User: What is the target, and where does the binder sit?

Reply: The target is Alba, an archaeal protein that binds DNA and RNA. The site is mostly helical, with contributions from a loop and a strand. It presents hydrophobic side chains alongside polar and positively charged ones.

User: Here is the target: MSQGQPSETKRTYPPNVVLIGKKPTLVYAVASLMQINSTGEAVLKARGRAISKAVDVVEILKRRFLGDQFRIKDIKIGTETLPPTAEGLRERNVSTIEITLNKVTA

And here is the starting 86-residue minibinder: SNYAGRLLTFDETFELLMEIVEGLSEEARGYIRAGDREGLKRFLREVFKNDEKYRRIADALALISENILISVLVDLMYIKAEAEAQ

This is the structural model for those sequences.
């Protein structure tokens, strides 16, 4: 399964949406930088354990790449209900975050 | 530019970065084993100057500065080398 990620990303969300997953944090930070520079906006989406990684991405953007050249426009937190992992178990609630980042201009 | 009028997706960005990381992994391991982070940066600058294929990839990522790109690539190469060493 050599190319599952490109197809899923392209078909599910606009390019400025970065779904935080298991790849290195730095790759998500570079992808976010590219979106901010290209379109003026990046939207980081994460759930559960990936939430701290989304915060790490924002900090990398600030510390290494953009400094004050971007801002956090919005942070939305919430809950997603997932189906049970096995028969007889209860559905699971997992925390979610959506962080919207804008390029600062002039 | 190569990408005029087109947005790079996350997957395209990842693929371009990893093409460099994987394509230069043997050379990178030499610098990493020697503890020579600055030598690895110089090596990458020479590659981008002298190798048409890698110059084109760096140009596709031109929305970030070359210094940032090199810093990112060095860190990714260290991550890869650490994963391989167990």
């Amino acid at each position: 399964m050599s190319q599952g990620q490109p197809s899923e990303t392209k078909r599910t969300y606009p390019p400025n949406v970065v779904l935080i997953g298991k790849k290195p944090t730095l790759v998500y930070a570079v992808a976010s930088l590219m979106q901010i520079n290209s379109t003026g906006e990046a939207v980081l989406k994460a759930r559960g354990r990936a939430i701290s990684k989304a915060v790490d991405v924002v900090e990398i953007l600030k510390r290494r790449f953009l400094g004050d050249q971007f801002r956090i426009k919005d942070i939305k937190i919430g809950t997603e209900t997932l189906p049970p992992t096995a028969e007889g178990l209860r559905e699971r609630n997992v925390s979610t975050i959506e962080i919207t980042l804008n390029k600062v201009t002039a | 530019s190569n990408y005029a009028g087109r947005l790079l997706t996350f997957d395209e960005t990842f693929e371009l970065l990893m093409e460099i990381v994987e394509g230069l992994s043997e050379e990178a391991r030499g610098y990493i084993r020697a503890g020579d982070r600055e030598g690895l940066k110089r090596f990458l600058r020479e590659v981008f100057k002298n190798d048409e294929k890698y110059r084109r990839i760096a140009d596709a990522l031109a929305l970030i500065s070359e210094n940032i790109l090199i810093s990112v690539l060095v860190d990714l190469m260290y991550i890869k080398a650490e994963a391989e060493a167990q």

How are variants judged?

Reply: Every structure and effect comes from a computed prediction of the interface, not from measurement. Each variant is built on and compared with the reference, the best design so far.

User: In the binder, loop residue Leu8 touches target Met34 and makes a backbone hydrogen bond to Gln35. In binder helix 1, Asp11 has no steady contact, and Leu17 meets target Val30. Does swapping Leu8 to Arg, Asp11 to Glu and Leu17 to Glu make it stick better?

Reply: No, predicted binding is far worse, and no reliable pose emerges. Charging two hydrophobic contact positions is a plausible cause, but no single swap can be blamed.

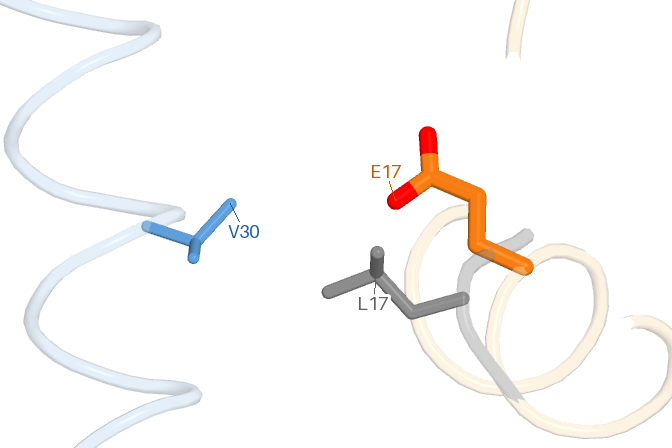
Leu17 to Glu is overlaid on the earlier pose near target Val30, with the old side chain gray, the new one orange and the target blue. These views use one predicted model apiece and draw its polar contacts as dashes; the text follows the consensus of the predictions, so the two can differ.

User: Binder Asp75, in helix 4, lies against target Leu26 and forms a salt bridge with Arg64. Will Alba be bound less tightly after Asp75 to Gln?

Reply: Yes, far less tightly in the prediction, which cannot place the binder with confidence. Glutamine is polar but neutral, so the lost charge pairing probably matters.

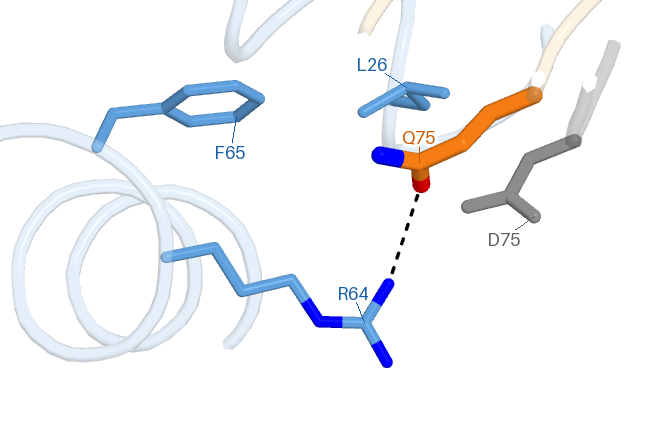
Asp75 to Gln is shown with target Leu26, Arg64 and Phe65.

User: Binder Val72, also in helix 4, nestles among target Leu26, Val30 and Phe65. Does Val72 to Leu enhance binding?

Reply: No, it reduces predicted binding, and the pose becomes uncertain. Leucine is also hydrophobic, but may be too long for this space.

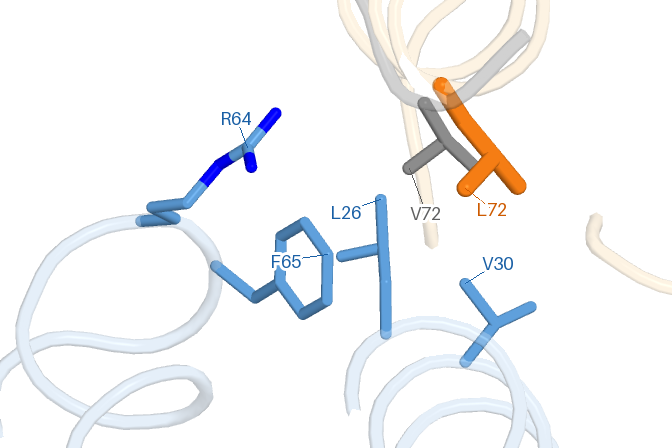
Val72 to Leu is overlaid on the earlier pose among target Leu26, Val30, Arg64 and Phe65.

User: Binder Ile79, in helix 4, only grazes target Pro24. Does Ile79 to Met make the binder stick better?

Reply: Yes, predicted binding improves greatly, and this variant becomes the reference. Met79 rests against Pro24 in a target loop. Its longer, unbranched side chain likely reaches a ring that isoleucine can only skim.

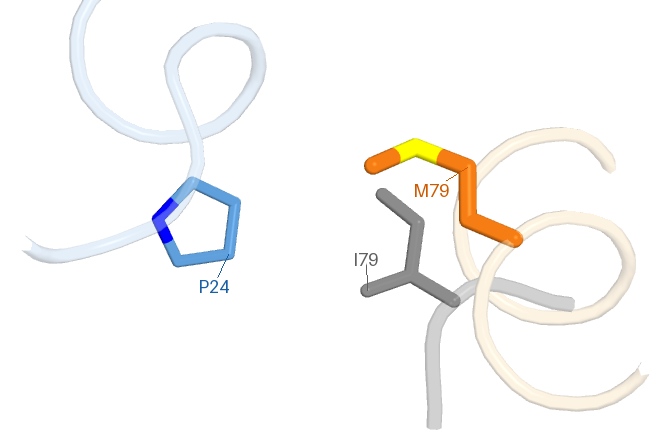
Ile79 to Met is shown beside target Pro24.

User: Binder Phe14, in helix 1, lies against target Lys23 and Val27. Will the hold loosen after Phe14 to Met?

Reply: Yes, the modelled hold is much weaker. Met14 merely brushes target Val30. Binder Thr13 gains target Met34, but binder Leu7, Leu8 and Phe10 lose target Gln35, Met34 and Lys23, respectively. The aromatic ring may help seat this whole stretch.

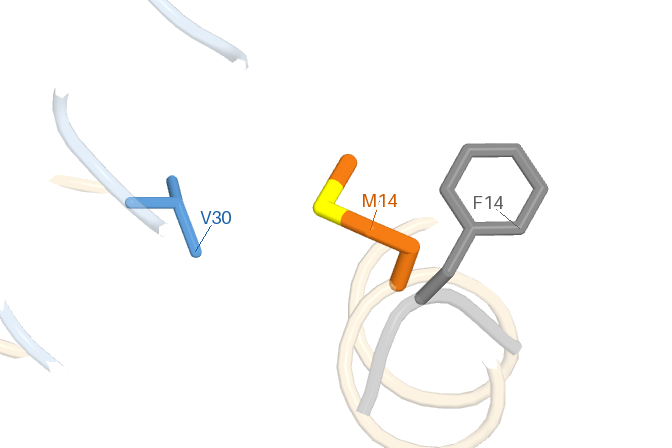
Phe14 to Met is shown near target Val30, with the old binder overlaid on the new pose.

User: Binder Asp75 still pairs with target Arg64. Does the Asp75 to Ile variant enhance binding?

Reply: No, computed binding falls sharply, leaving no dependable pose. Neither polar glutamine nor hydrophobic isoleucine can stand in for aspartate, which suggests that its negative charge is what counts.

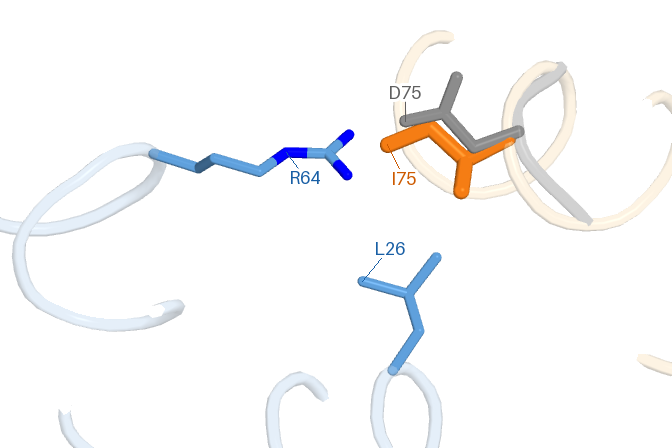
Asp75 to Ile is overlaid on the earlier pose beside target Leu26 and Arg64.

User: In the binder, loop residue Leu7 touches target Gln35, Leu17 touches target Val27 and Val30, and Leu61 in helix 3 touches target Met34. Do Leu7 to Val, Leu17 to Val and Leu61 to His together improve the grip?

Reply: No, the predicted grip is far worse, and the binder's placement is unresolved. Shorter valines and a more polar histidine may erode hydrophobic packing, though their effects cannot be separated.

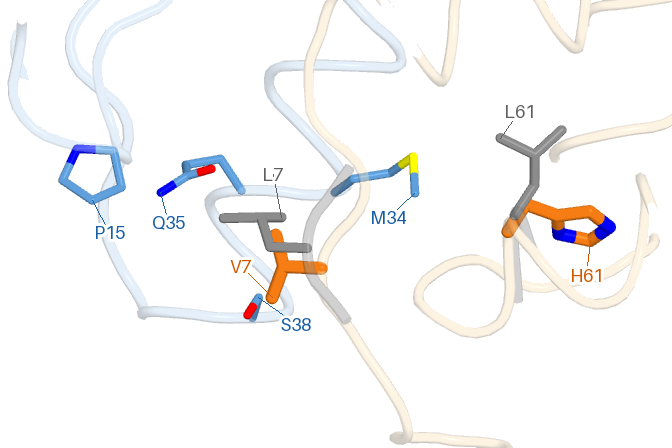
Leu7 to Val and Leu61 to His are overlaid on the earlier pose near target Pro15, Met34, Gln35 and Ser38.

User: Binder Leu76, in helix 4, presses against target Leu26 and Val27. Will Alba be held less tightly after Leu76 to Met?

Reply: Yes, it is expected to be held far less tightly. No trustworthy pose shows why, but leucine's branched shape may fit better than a flexible methionine.

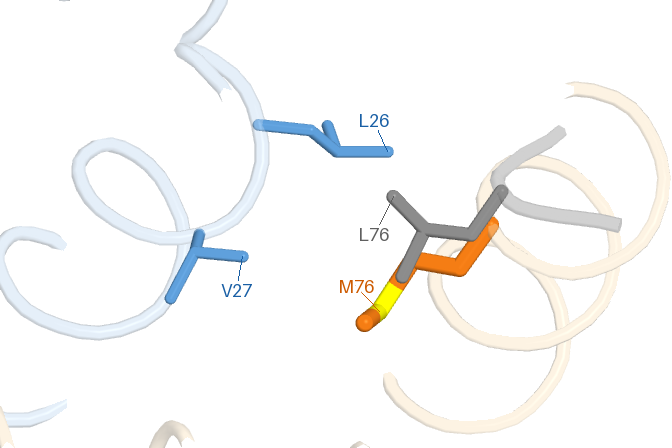
Leu76 to Met is shown with target Leu26 and Val27.

User: Binder Leu17 contacts target Val27 and Val30. Does Leu17 to Met enhance binding?

Reply: No, it greatly reduces predicted binding. Met17 meets the same valines, so the contacts do not explain the drop.

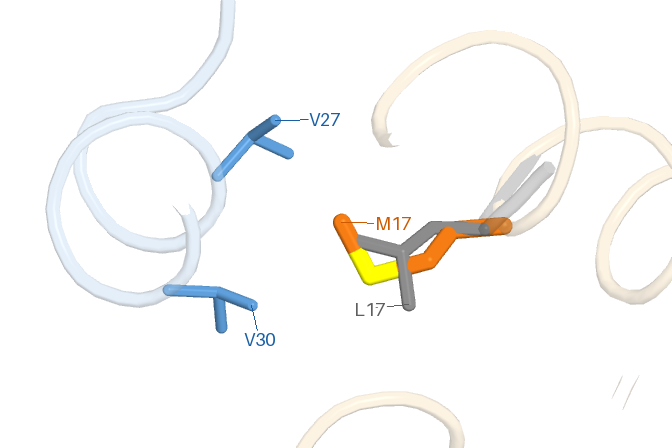
Leu17 to Met is shown with target Val27 and Val30.

User: In the reference, binder Val72 sits against target Leu26, Val30 and Phe65. Does Val72 to Asp make the binder stick better?

Reply: No, it makes predicted binding far worse, with no convincing pose. Aspartate is close to valine in size, but burying its charge among three hydrophobic side chains is probably costly, since none can replace the water it gives up.

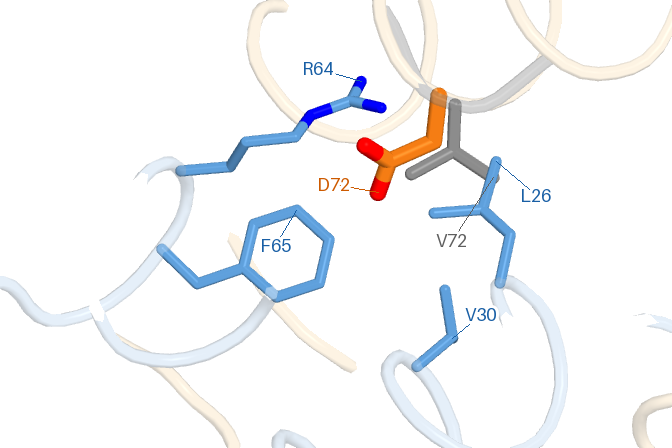
Val72 to Asp is overlaid on the earlier pose among target Leu26, Val30, Arg64 and Phe65.

User: Binder Phe10, in helix 1, covers target Lys23, Val27, Tyr28 and Ala31. Binder Leu61 and loop residue Leu63 touch target Met34, and Leu63 makes a backbone hydrogen bond to target Asn37. Will Alba be bound less tightly after Phe10 to Pro, Leu61 to Phe and Leu63 to Pro?

Reply: No, far more tightly in the prediction, and all three join Met79 in the reference. Pro10 meets target Val18 and Ala31, Phe61 spans target Val30 and Met34, and Pro63 keeps its predecessor's contacts.

Elsewhere, binder Asp11 forms a salt bridge with target Lys23, while binder Leu7 and Thr13 gain target Ser38 and Val30, respectively. Binder Leu17 draws back from target Val27 and Val30, and binder Leu76 from Val27. Broader coverage by Phe61, a stiffer loop at Pro63 or a reseated helix 1 could contribute, but the credit belongs to the combination.

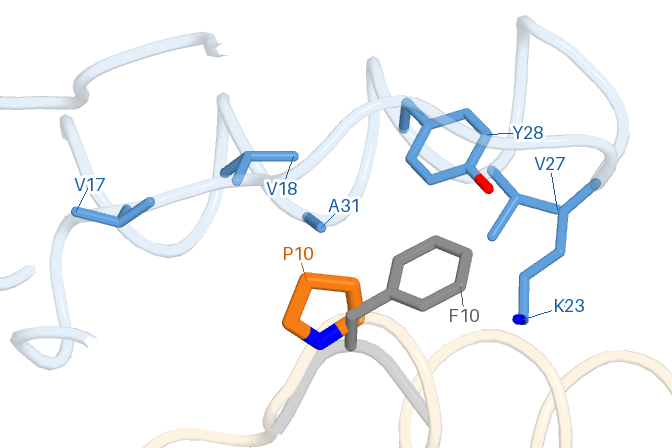
Phe10 to Pro is shown with target Val17, Val18, Lys23, Val27, Tyr28 and Ala31.

User: Binder Leu7 now leans on target Gln35 and Ser38. Does the Leu7 to Ser variant enhance binding?

Reply: No, predicted binding is essentially unaltered, and the reference keeps leucine. Ser7 makes a hydrogen bond to target Gln35. At this polar part of the site, that bond may offset the packing lost with the larger side chain.

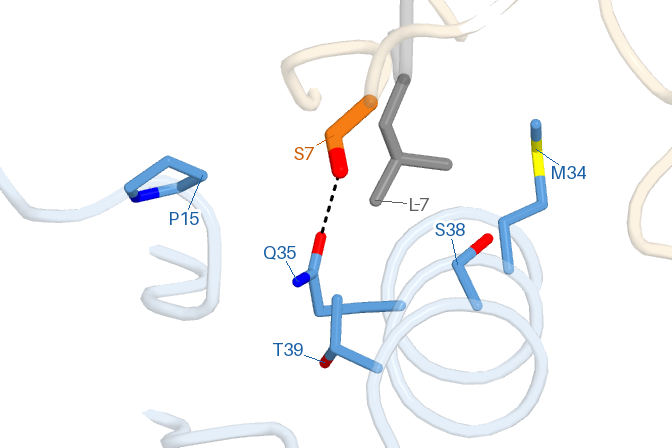
Leu7 to Ser is shown with target Pro15, Met34, Gln35, Ser38 and Thr39.

User: Binder Pro10 touches Val18 in a target strand and Ala31 in a target helix. Does Pro10 to Val make the binder stick better?

Reply: Yes, it improves predicted binding, and Val10 enters the reference. It keeps target Val18 and trades Ala31 for Lys23 and Tyr28, while binder Ser71 loses a backbone hydrogen bond to target Arg64. Valine's branched side chain may fit against the tyrosine ring and the lysine's hydrocarbon stem better than proline does.

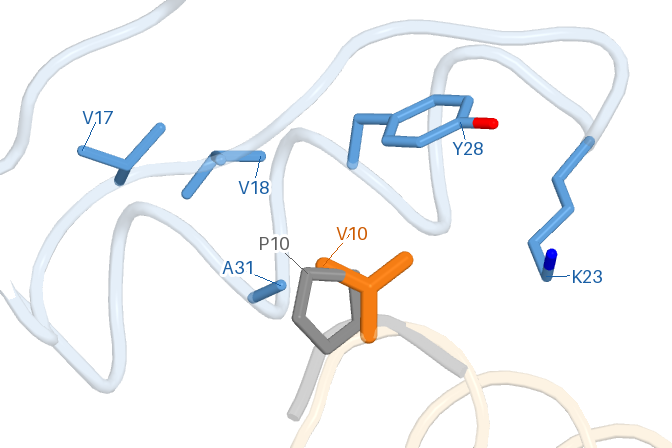
Pro10 to Val is shown with target Val17, Val18, Lys23, Tyr28 and Ala31.

User: Binder Leu17 now only skims target Val27. Will Alba be bound less tightly after Leu17 to Lys?

Reply: Yes, far less tightly, as modelled. Lys17 lies against target Val27, binder Thr13 gains target Met34, and binder Ser71 regains its backbone hydrogen bond to target Arg64. However, binder Leu7 loses target Met34 and Ser38, and binder Val10 loses target Lys23. A charge beside this hydrophobic patch may shift helix 1. Since methionine also fares poorly here, leucine's shape may help support the binder's own structure.

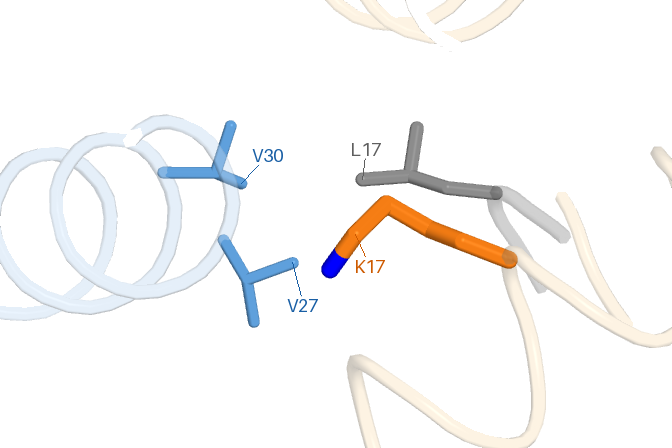
Leu17 to Lys is shown with target Val27 and Val30.

User: Binder Thr13, in helix 1, rests on target Val30. Does the Thr13 to Phe variant enhance binding?

Reply: No, it sharply reduces computed binding. Phe13 meets target Ala31 and Met34 instead, and binder Leu7 comes away from target Met34, Gln35 and Ser38. The bulky ring probably crowds the interface and displaces the neighboring loop. Since position 7 tolerates serine, the lost leucine packing is unlikely to be the whole explanation.

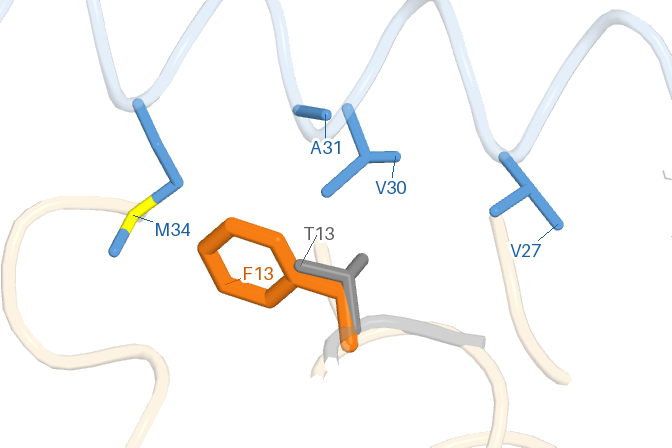
Thr13 to Phe is shown with target Val27, Val30, Ala31 and Met34.

User: Binder Ser71, in helix 4, makes a hydrogen bond to target Arg64. Does Ser71 to Ala make the binder stick better?

Reply: No, predicted binding stays roughly where it is, and the reference keeps serine. Ala71 has no hydroxyl and hardly reaches Arg64. The hydrogen bond seems to add little, perhaps because binder Asp75 already pairs with that arginine.

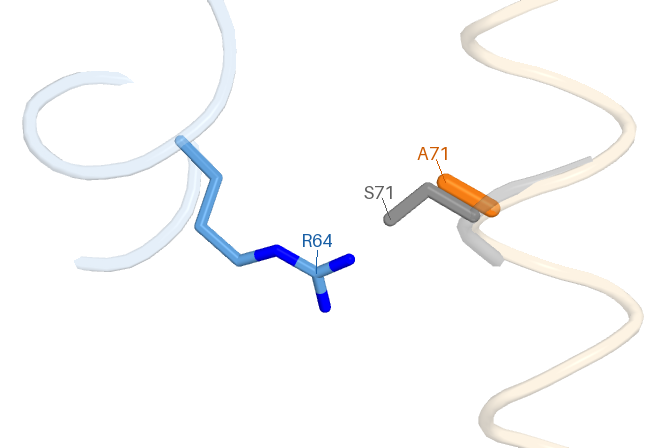
Ser71 to Ala is shown beside target Arg64.

User: Which design ranks best overall?

Reply: It is the one carrying Phe10 to Val, Leu61 to Phe, Leu63 to Pro and Ile79 to Met. It is predicted to bind far better than the start, and its interface is modelled with confidence.

Its sequence is: SNYAGRLLTVDETFELLMEIVEGLSEEARGYIRAGDREGLKRFLREVFKNDEKYRRIADAFAPISENILISVLVDLMYMKAEAEAQ

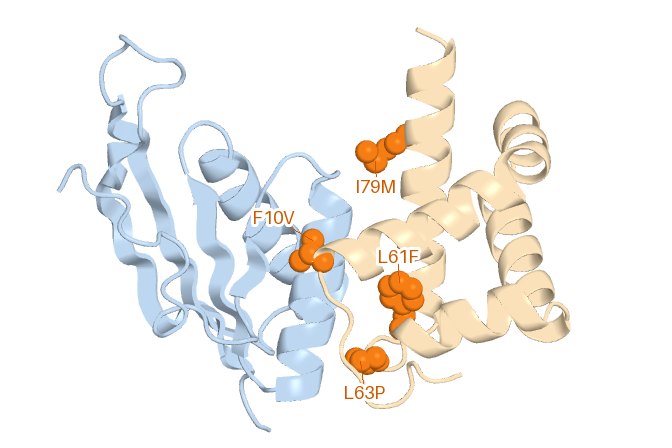
The whole final complex is shown with the target pale blue, the binder pale orange and the side chains that differ from the start as orange spheres.

User: What does this target want from a binder?

Reply: The predictions favor closely fitted hydrophobic side chains over Alba's helical surface, flanked by acidic ones. In binder helix 4, that means compact Val72 among target Leu26, Val30 and Phe65, Leu76 against target Leu26, and negatively charged Asp75 paired with target Arg64. Methionine is favored over isoleucine at binder position 79, although its contact with target Pro24 is not evident in the final model.

In binder helix 1, they favor valine over proline at position 10, a small residue such as threonine at 13, aromatic Phe14 and leucine at 17, even where that leucine makes little contact. Binder Asp11 supplies a salt bridge to target Lys23. Binder Phe61 and Pro63 cover target Met34, but are supported only as part of a combined change. Binder Ile64 and Ile68 cover target Leu33 and are untested.

The predictions argue against neutralizing binder Asp75, putting charge at 17 or 72, adding bulk at 13 or 72, and treating methionine as a safe substitute at 14, 17 or 76. There is more freedom at binder positions 7 and 71, where serine and alanine, respectively, leave expected binding about the same.